# A nanobody against a Microbacteriaceae nucleotidyltransferase

The binder covered a patch of strands and adjoining loops on a nucleotidyltransferase from Microbacteriaceae, a surface that mixes arginines, small polar residues and a loop bearing an isoleucine. Nothing was measured at the bench: all structures and all effects on binding here are computed predictions.

Target sequence: MMLHDRVAVWLDERGVPRRLVYAGERYRVSDAPTVLPATPINEWTMHPTAGLGGGWRFQATTITGDCRVFDVRLDSARNEWVLVGTYE

Starting nanobody: QVQLVESGGGLVQAGDSLRLSCAASGRTASFYADGWFRQALGKEREFVAVIWWDGDWTYYTDSVKGRFTISRDNAKNTVYLQMNSLKPEDTAVYYCARRDLRTSGKGLTPSAYAYWGQGTQVTVSS

A model of the two together, with the target as the first chain:
């Protein structure tokens, strides 16, 4: 099941995620983000889950040291980042 | 492996200041945190302060906010704890520790830290 939460994501000068705010918590990226592959192609009959574009997977850490992995994708129609998964 | 050596402890009076140092040597990961913990006689080791790898993100336990400052000198690979307005309640063995964020771990608990110094005693008399 995809999550639909909006998240604030800050990119560095090369377009790579470095900071995130999720659920009122500030996170800093604490690994090297990897690109999530584009969603494959059942679009003829599907409700694209918001039509999301390219994405990133990264670990990020709160100021108190709690680490999580985040999968985020850009909703380019709305210019908003969407949390599509998060894991501990 | 990382080795950590604390220094700067001693006996002082309430209201005095001390500066602790933690010199690190050995192989360093790109993403890490350095922390200070302390252990008073008969008590469990508790978190004091942490500085994250980028140097501008710090966090303190409530009882030391405004009195203690953690900092890092990257050229010397050394972390400092400036302790001002010391109180008898600050009496403890102070340990520095390093956490490699490429490995698992959570929170500000001692179990999140893989590398530890031997400790330096701070005693604050009234």

Residues are numbered sequentially along each chain, not by an antibody scheme. At the start, the binder's CDR1 lay against target S30 and D31. CDR2 spanned target R28 to S30 and T61 to G65, while CDR3 reached target Q59, T64 to D66, and E88.

## CDR3 and CDR1 around the target's I63 loop

The first mutant was G105A, at a CDR3 glycine that only grazed target G65 and C67. It was predicted to bind about as well as the starting design, which was retained. The alanine brushed the same residues, suggesting room for a methyl group but little for it to do.

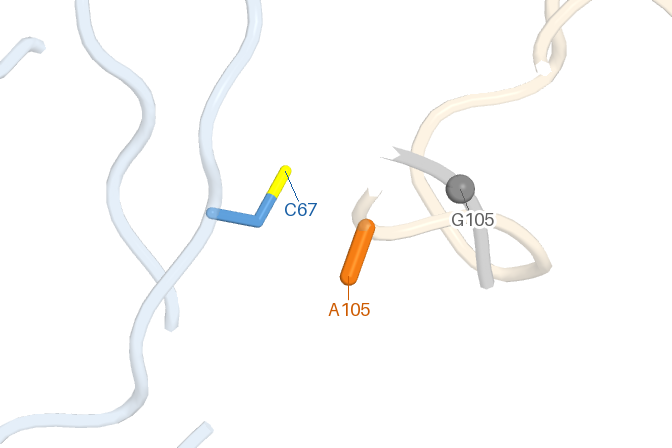
G105A beside target C67, with the old side chain in gray, the new one in orange and the target in blue. In every panel, a dashed line is a polar contact in that particular model; the text follows the consensus of the predictions, so the two can differ.

G107H replaced a CDR3 glycine whose backbone hydrogen-bonded to target D66 and to the backbone of target G65. The mutant was expected to be a far weaker binder than the start. It could not be placed reliably on the target; probably such a close backbone approach left no room for a ring.

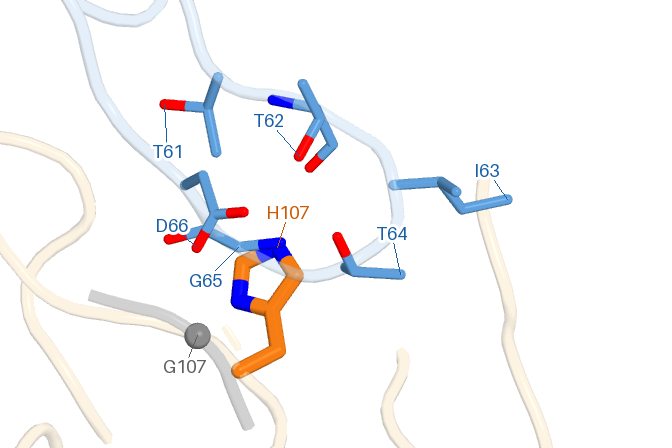
G107H laid onto the earlier design's pose, with target T61 through D66.

In CDR1, A33M lengthened an alanine that had no consistent contact with the target. This mutant was predicted to bind far more tightly and became the best design so far, so M33 was carried forward. The methionine rested against target I63, as did binder V50. Binder W52 traded target I63 for R28, binder W57 gained target R26, and binder W53 lost target S30. The flexible, nonpolar side chain probably filled a gap around the isoleucine, though the neighboring shifts may also have contributed.

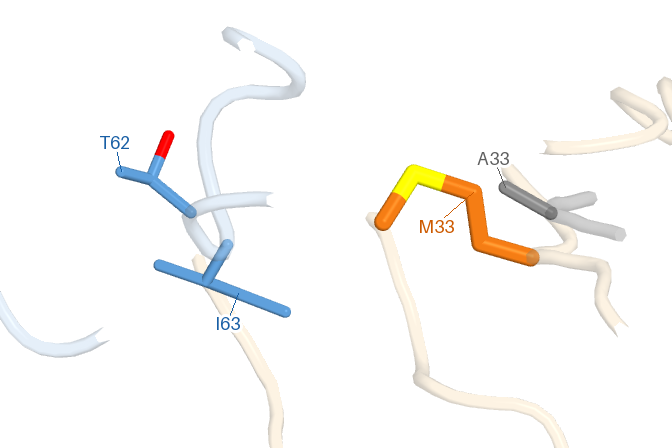
A33M with target T62 and I63.

On that background, G107T changed the CDR3 glycine whose backbone bonded to target G65 and D66. It was a far poorer predicted binder than the best design so far. No dependable binding geometry emerged. Threonine branches right next to the backbone and may have crowded the pairing of the two chains.

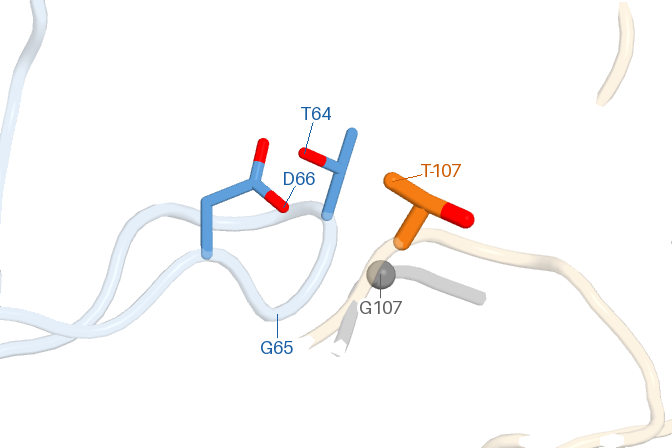
G107T with target T64, G65 and D66.

## CDR2 and CDR3 across the arginine strand and the loop

W57F altered a CDR2 tryptophan that lay across target R26, Y27, R28, T62 and I63. The mutant was predicted to bind far more weakly than the best design so far. Its placement was too uncertain to assign contacts. The smaller ring may have given up the indole's broad coverage without offering any new interaction in return.

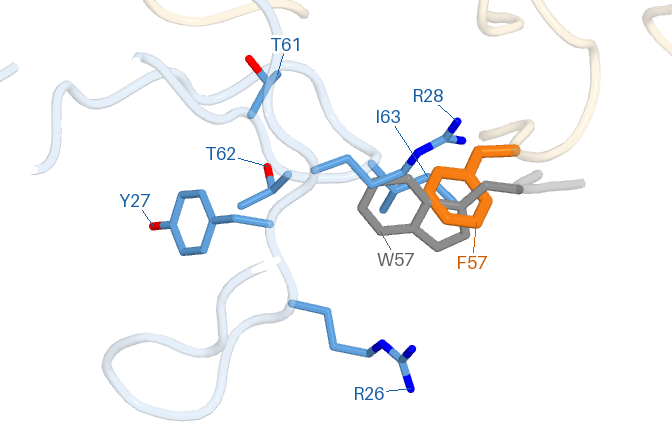
W57F with target R26 to R28 and T61 to I63.

Nearby in CDR2, Y59R replaced a tyrosine resting on target I63 and T64. This mutant was expected to be a weaker binder and was set aside. Arginine still touched both residues, so the contacts alone did not explain the loss. A flexible, charged chain may cover this loop less well than a flat ring.

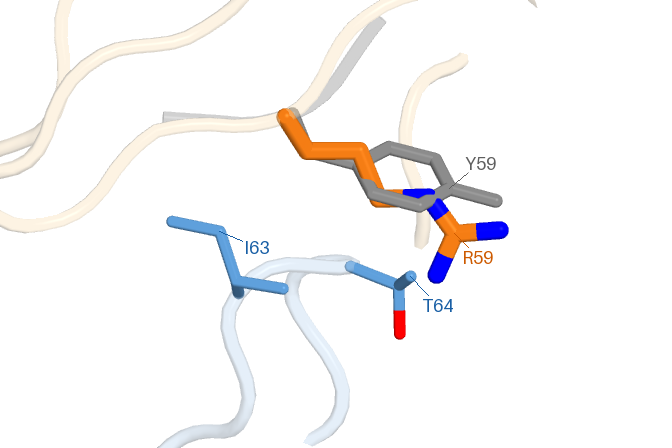
Y59R with target I63 and T64.

G107L put leucine at the CDR3 glycine that hydrogen-bonded to target G65 and D66. It was predicted to bind far more weakly than the best design so far, and its position on the target was unresolved. Aromatic, polar and aliphatic replacements had now fared alike, pointing to a need for glycine's small size or backbone freedom.

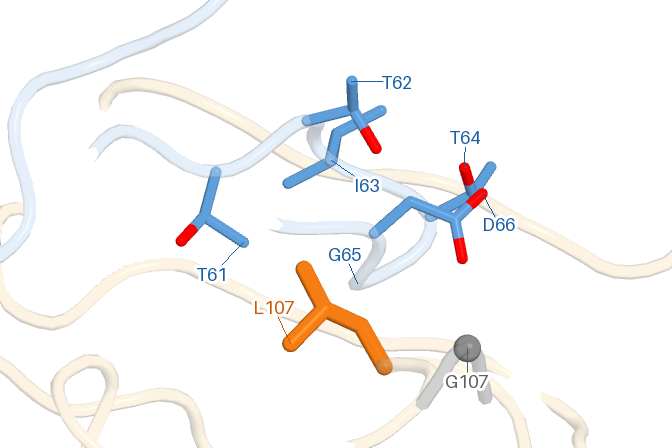
G107L laid onto the earlier design's pose, with target T61 through D66.

W57E placed an acid where the CDR2 tryptophan covered target R26 to R28, T62 and I63. The mutant was a better predicted binder and became the best design so far, carrying A33M+W57E forward. The glutamate formed a salt bridge with target R26 and still leaned on target I63. Binder W52 also gained target T62 and I63, and binder W53 gained target R28. Unlike phenylalanine, glutamate offered a charge complementary to this arginine-rich strand, which, along with the resettled tryptophans, probably outweighed the lost ring.

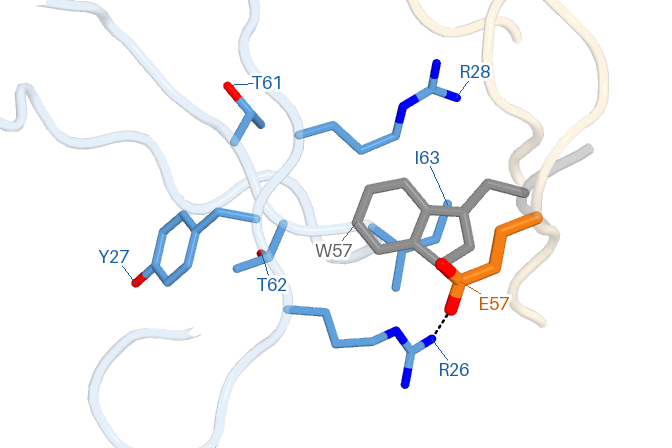
W57E with target R26 to R28 and T61 to I63.

Y59E put an acid in place of the CDR2 tyrosine lying over target I63 and T64. Compared with A33M+W57E, it was expected to be a far weaker binder. The glutamate kept target I63 but lost T64, and it formed no salt bridge. A carboxylate beside a nonpolar side chain, with no positive partner, was probably costly.

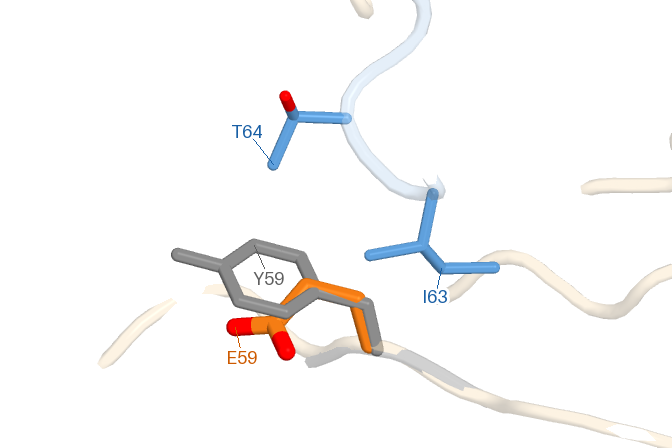
Y59E with target I63 and T64.

## The CDR3 arginines

R99Y removed a binder arginine that hydrogen-bonded to the backbone of target G65. The result was a far poorer predicted binder than the best design so far. The complex could not be modelled with confidence. Arginine is a long donor well suited to backbone carbonyls, and the stiffer tyrosine may have been unable to reproduce that bond.

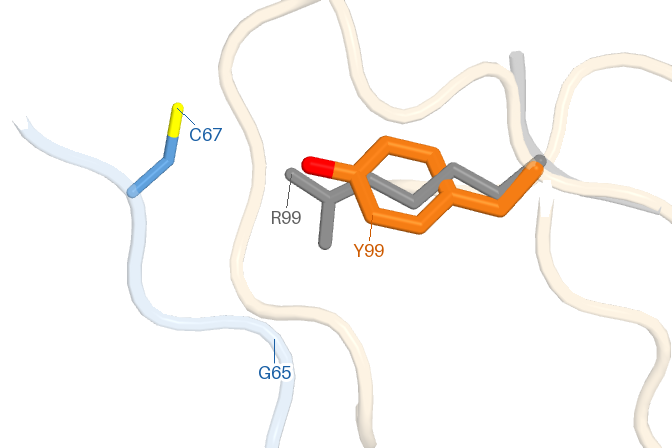
R99Y laid onto the earlier design's pose, with target G65 and C67.

R102T shortened a binder arginine that made only glancing contact with target S30 and Q59. It was predicted to bind far more weakly and was dropped. Threonine still skimmed target Q59, and so small a difference in contacts did not account for the outcome. The arginine may have helped to shape CDR3.

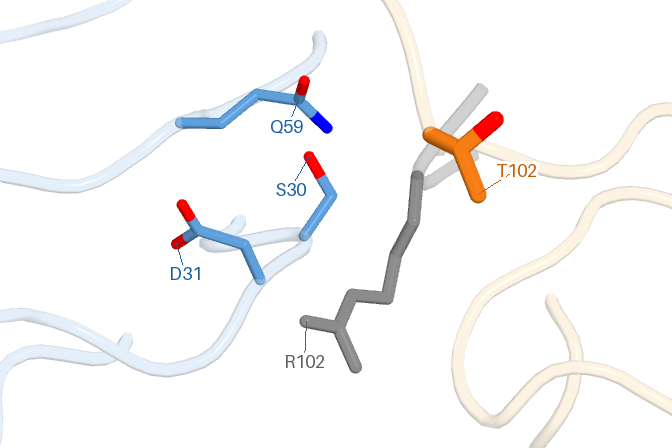
R102T with target S30, D31 and Q59.

## The middle of the patch, between target R28 and T61

W53S exchanged a CDR2 tryptophan lying against target R28 for a small polar residue. This mutant was expected to be a far weaker binder than the best design so far. Serine made no lasting contact, and binder W52 lost target T62, although binder F31 picked up target V29. An indole offers arginine a broad, electron-rich face, and losing it was the likely cost.

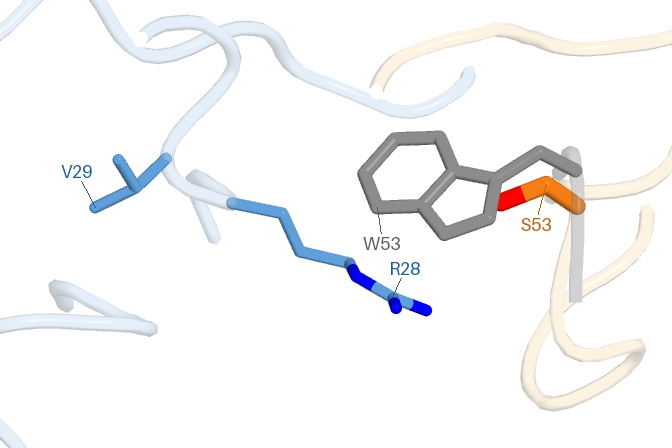
W53S with target R28 and V29.

Next door, W52F changed the tryptophan that contacted target R28, T61, T62 and I63. Predicted binding was essentially unchanged, and the best design so far kept W52. Phenylalanine held these contacts except target T61, which binder L101 took up. A smaller aromatic ring therefore seemed sufficient here.

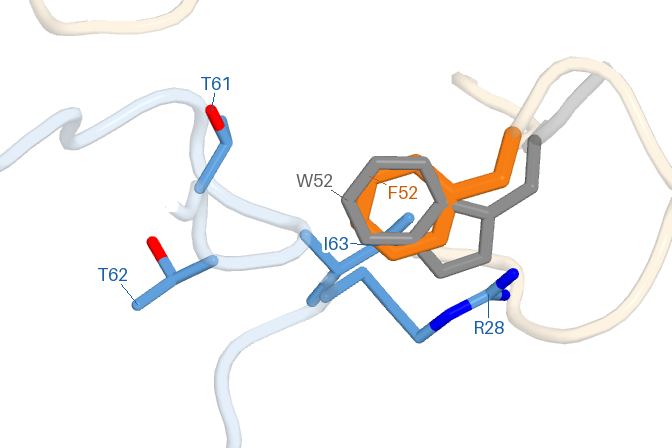
W52F with target R28, T61, T62 and I63.

In CDR3, L101F replaced a leucine that sat against target S30 and hydrogen-bonded through its backbone to target Q59. It was a comparable predicted binder and was not carried forward. Phenylalanine touched target S30 and T61 but lacked the hydrogen bond, so the gain and loss may have cancelled.

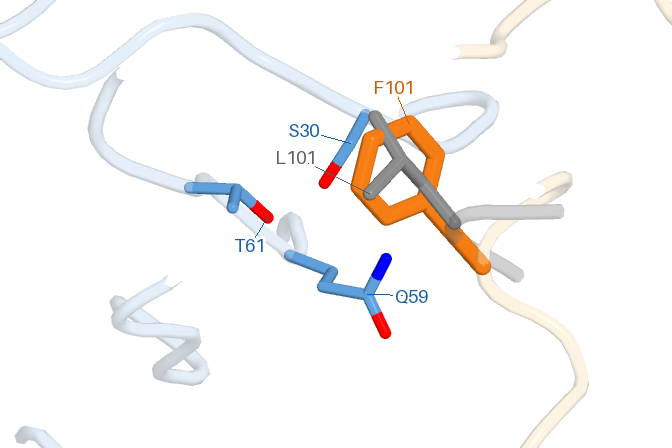
L101F with target S30, Q59 and T61.

## The CDR2 edge beside target I63 and T64

T58W enlarged a binder threonine that scarcely reached target I63. The mutant was predicted to bind far more weakly than the best design so far. Tryptophan made the same marginal contact, leaving the loss unexplained. Its bulk may have disturbed the neighboring binder residues E57 and Y59.

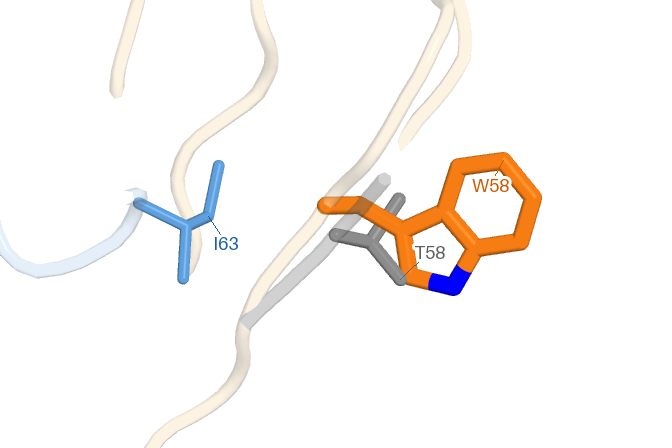
T58W with target I63.

Y59Q substituted a neutral amide for the binder tyrosine covering target I63 and T64. It was a far poorer predicted binder than the best design so far. Like glutamate, glutamine retained target I63 and lost T64, so negative charge alone was unlikely to explain Y59E. Arginine had kept both contacts and suffered less, suggesting that reach across the loop mattered and that the ring supplied it best.

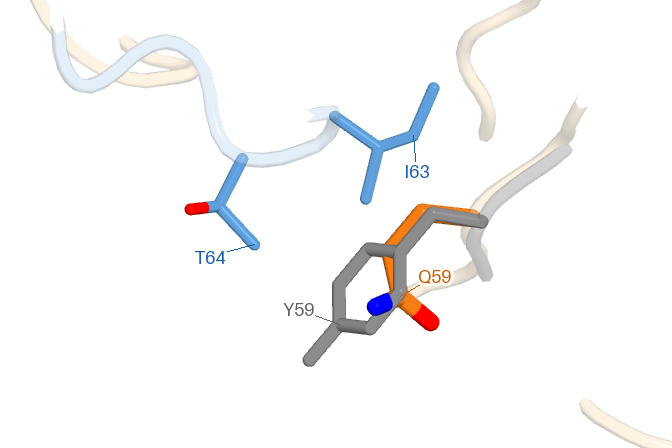
Y59Q with target I63 and T64.

## The whole interface

The best design overall was A33M+W57E. It was predicted to bind far more tightly than the starting nanobody, with moderate confidence in the modelled interface.

Final sequence: QVQLVESGGGLVQAGDSLRLSCAASGRTASFYMDGWFRQALGKEREFVAVIWWDGDETYYTDSVKGRFTISRDNAKNTVYLQMNSLKPEDTAVYYCARRDLRTSGKGLTPSAYAYWGQGTQVTVSS

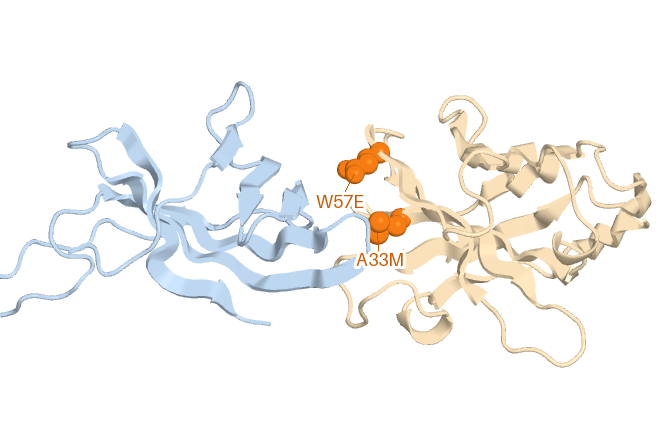
The final complex, with the target in pale blue, the binder in pale orange and the side chains from A33M+W57E as orange spheres.

The predictions favored a binder that surrounds target I63 with nonpolar surface. Methionine at binder position 33 did this alongside V50, an aromatic residue at 52 (tryptophan or phenylalanine) and tyrosine at 59, which also covered target T64. Facing the target's arginines, they favored glutamate at binder position 57 for target R26 and tryptophan at 53 for target R28. Binder D54 and D56 also formed salt bridges to target R28, and D56 to target R19, though neither was varied.

In CDR3, the predictions favored keeping binder G107 and R99, both hydrogen-bonded to the backbone of target G65, along with R102, whose role was unclear. Alanine at binder position 105 and phenylalanine at 101 were tolerated without benefit. The binder changes to avoid, by these predictions, were a larger residue at 107, tyrosine at 99, threonine at 102, serine at 53, phenylalanine at 57, tryptophan at 58 and flexible polar or charged side chains at 59.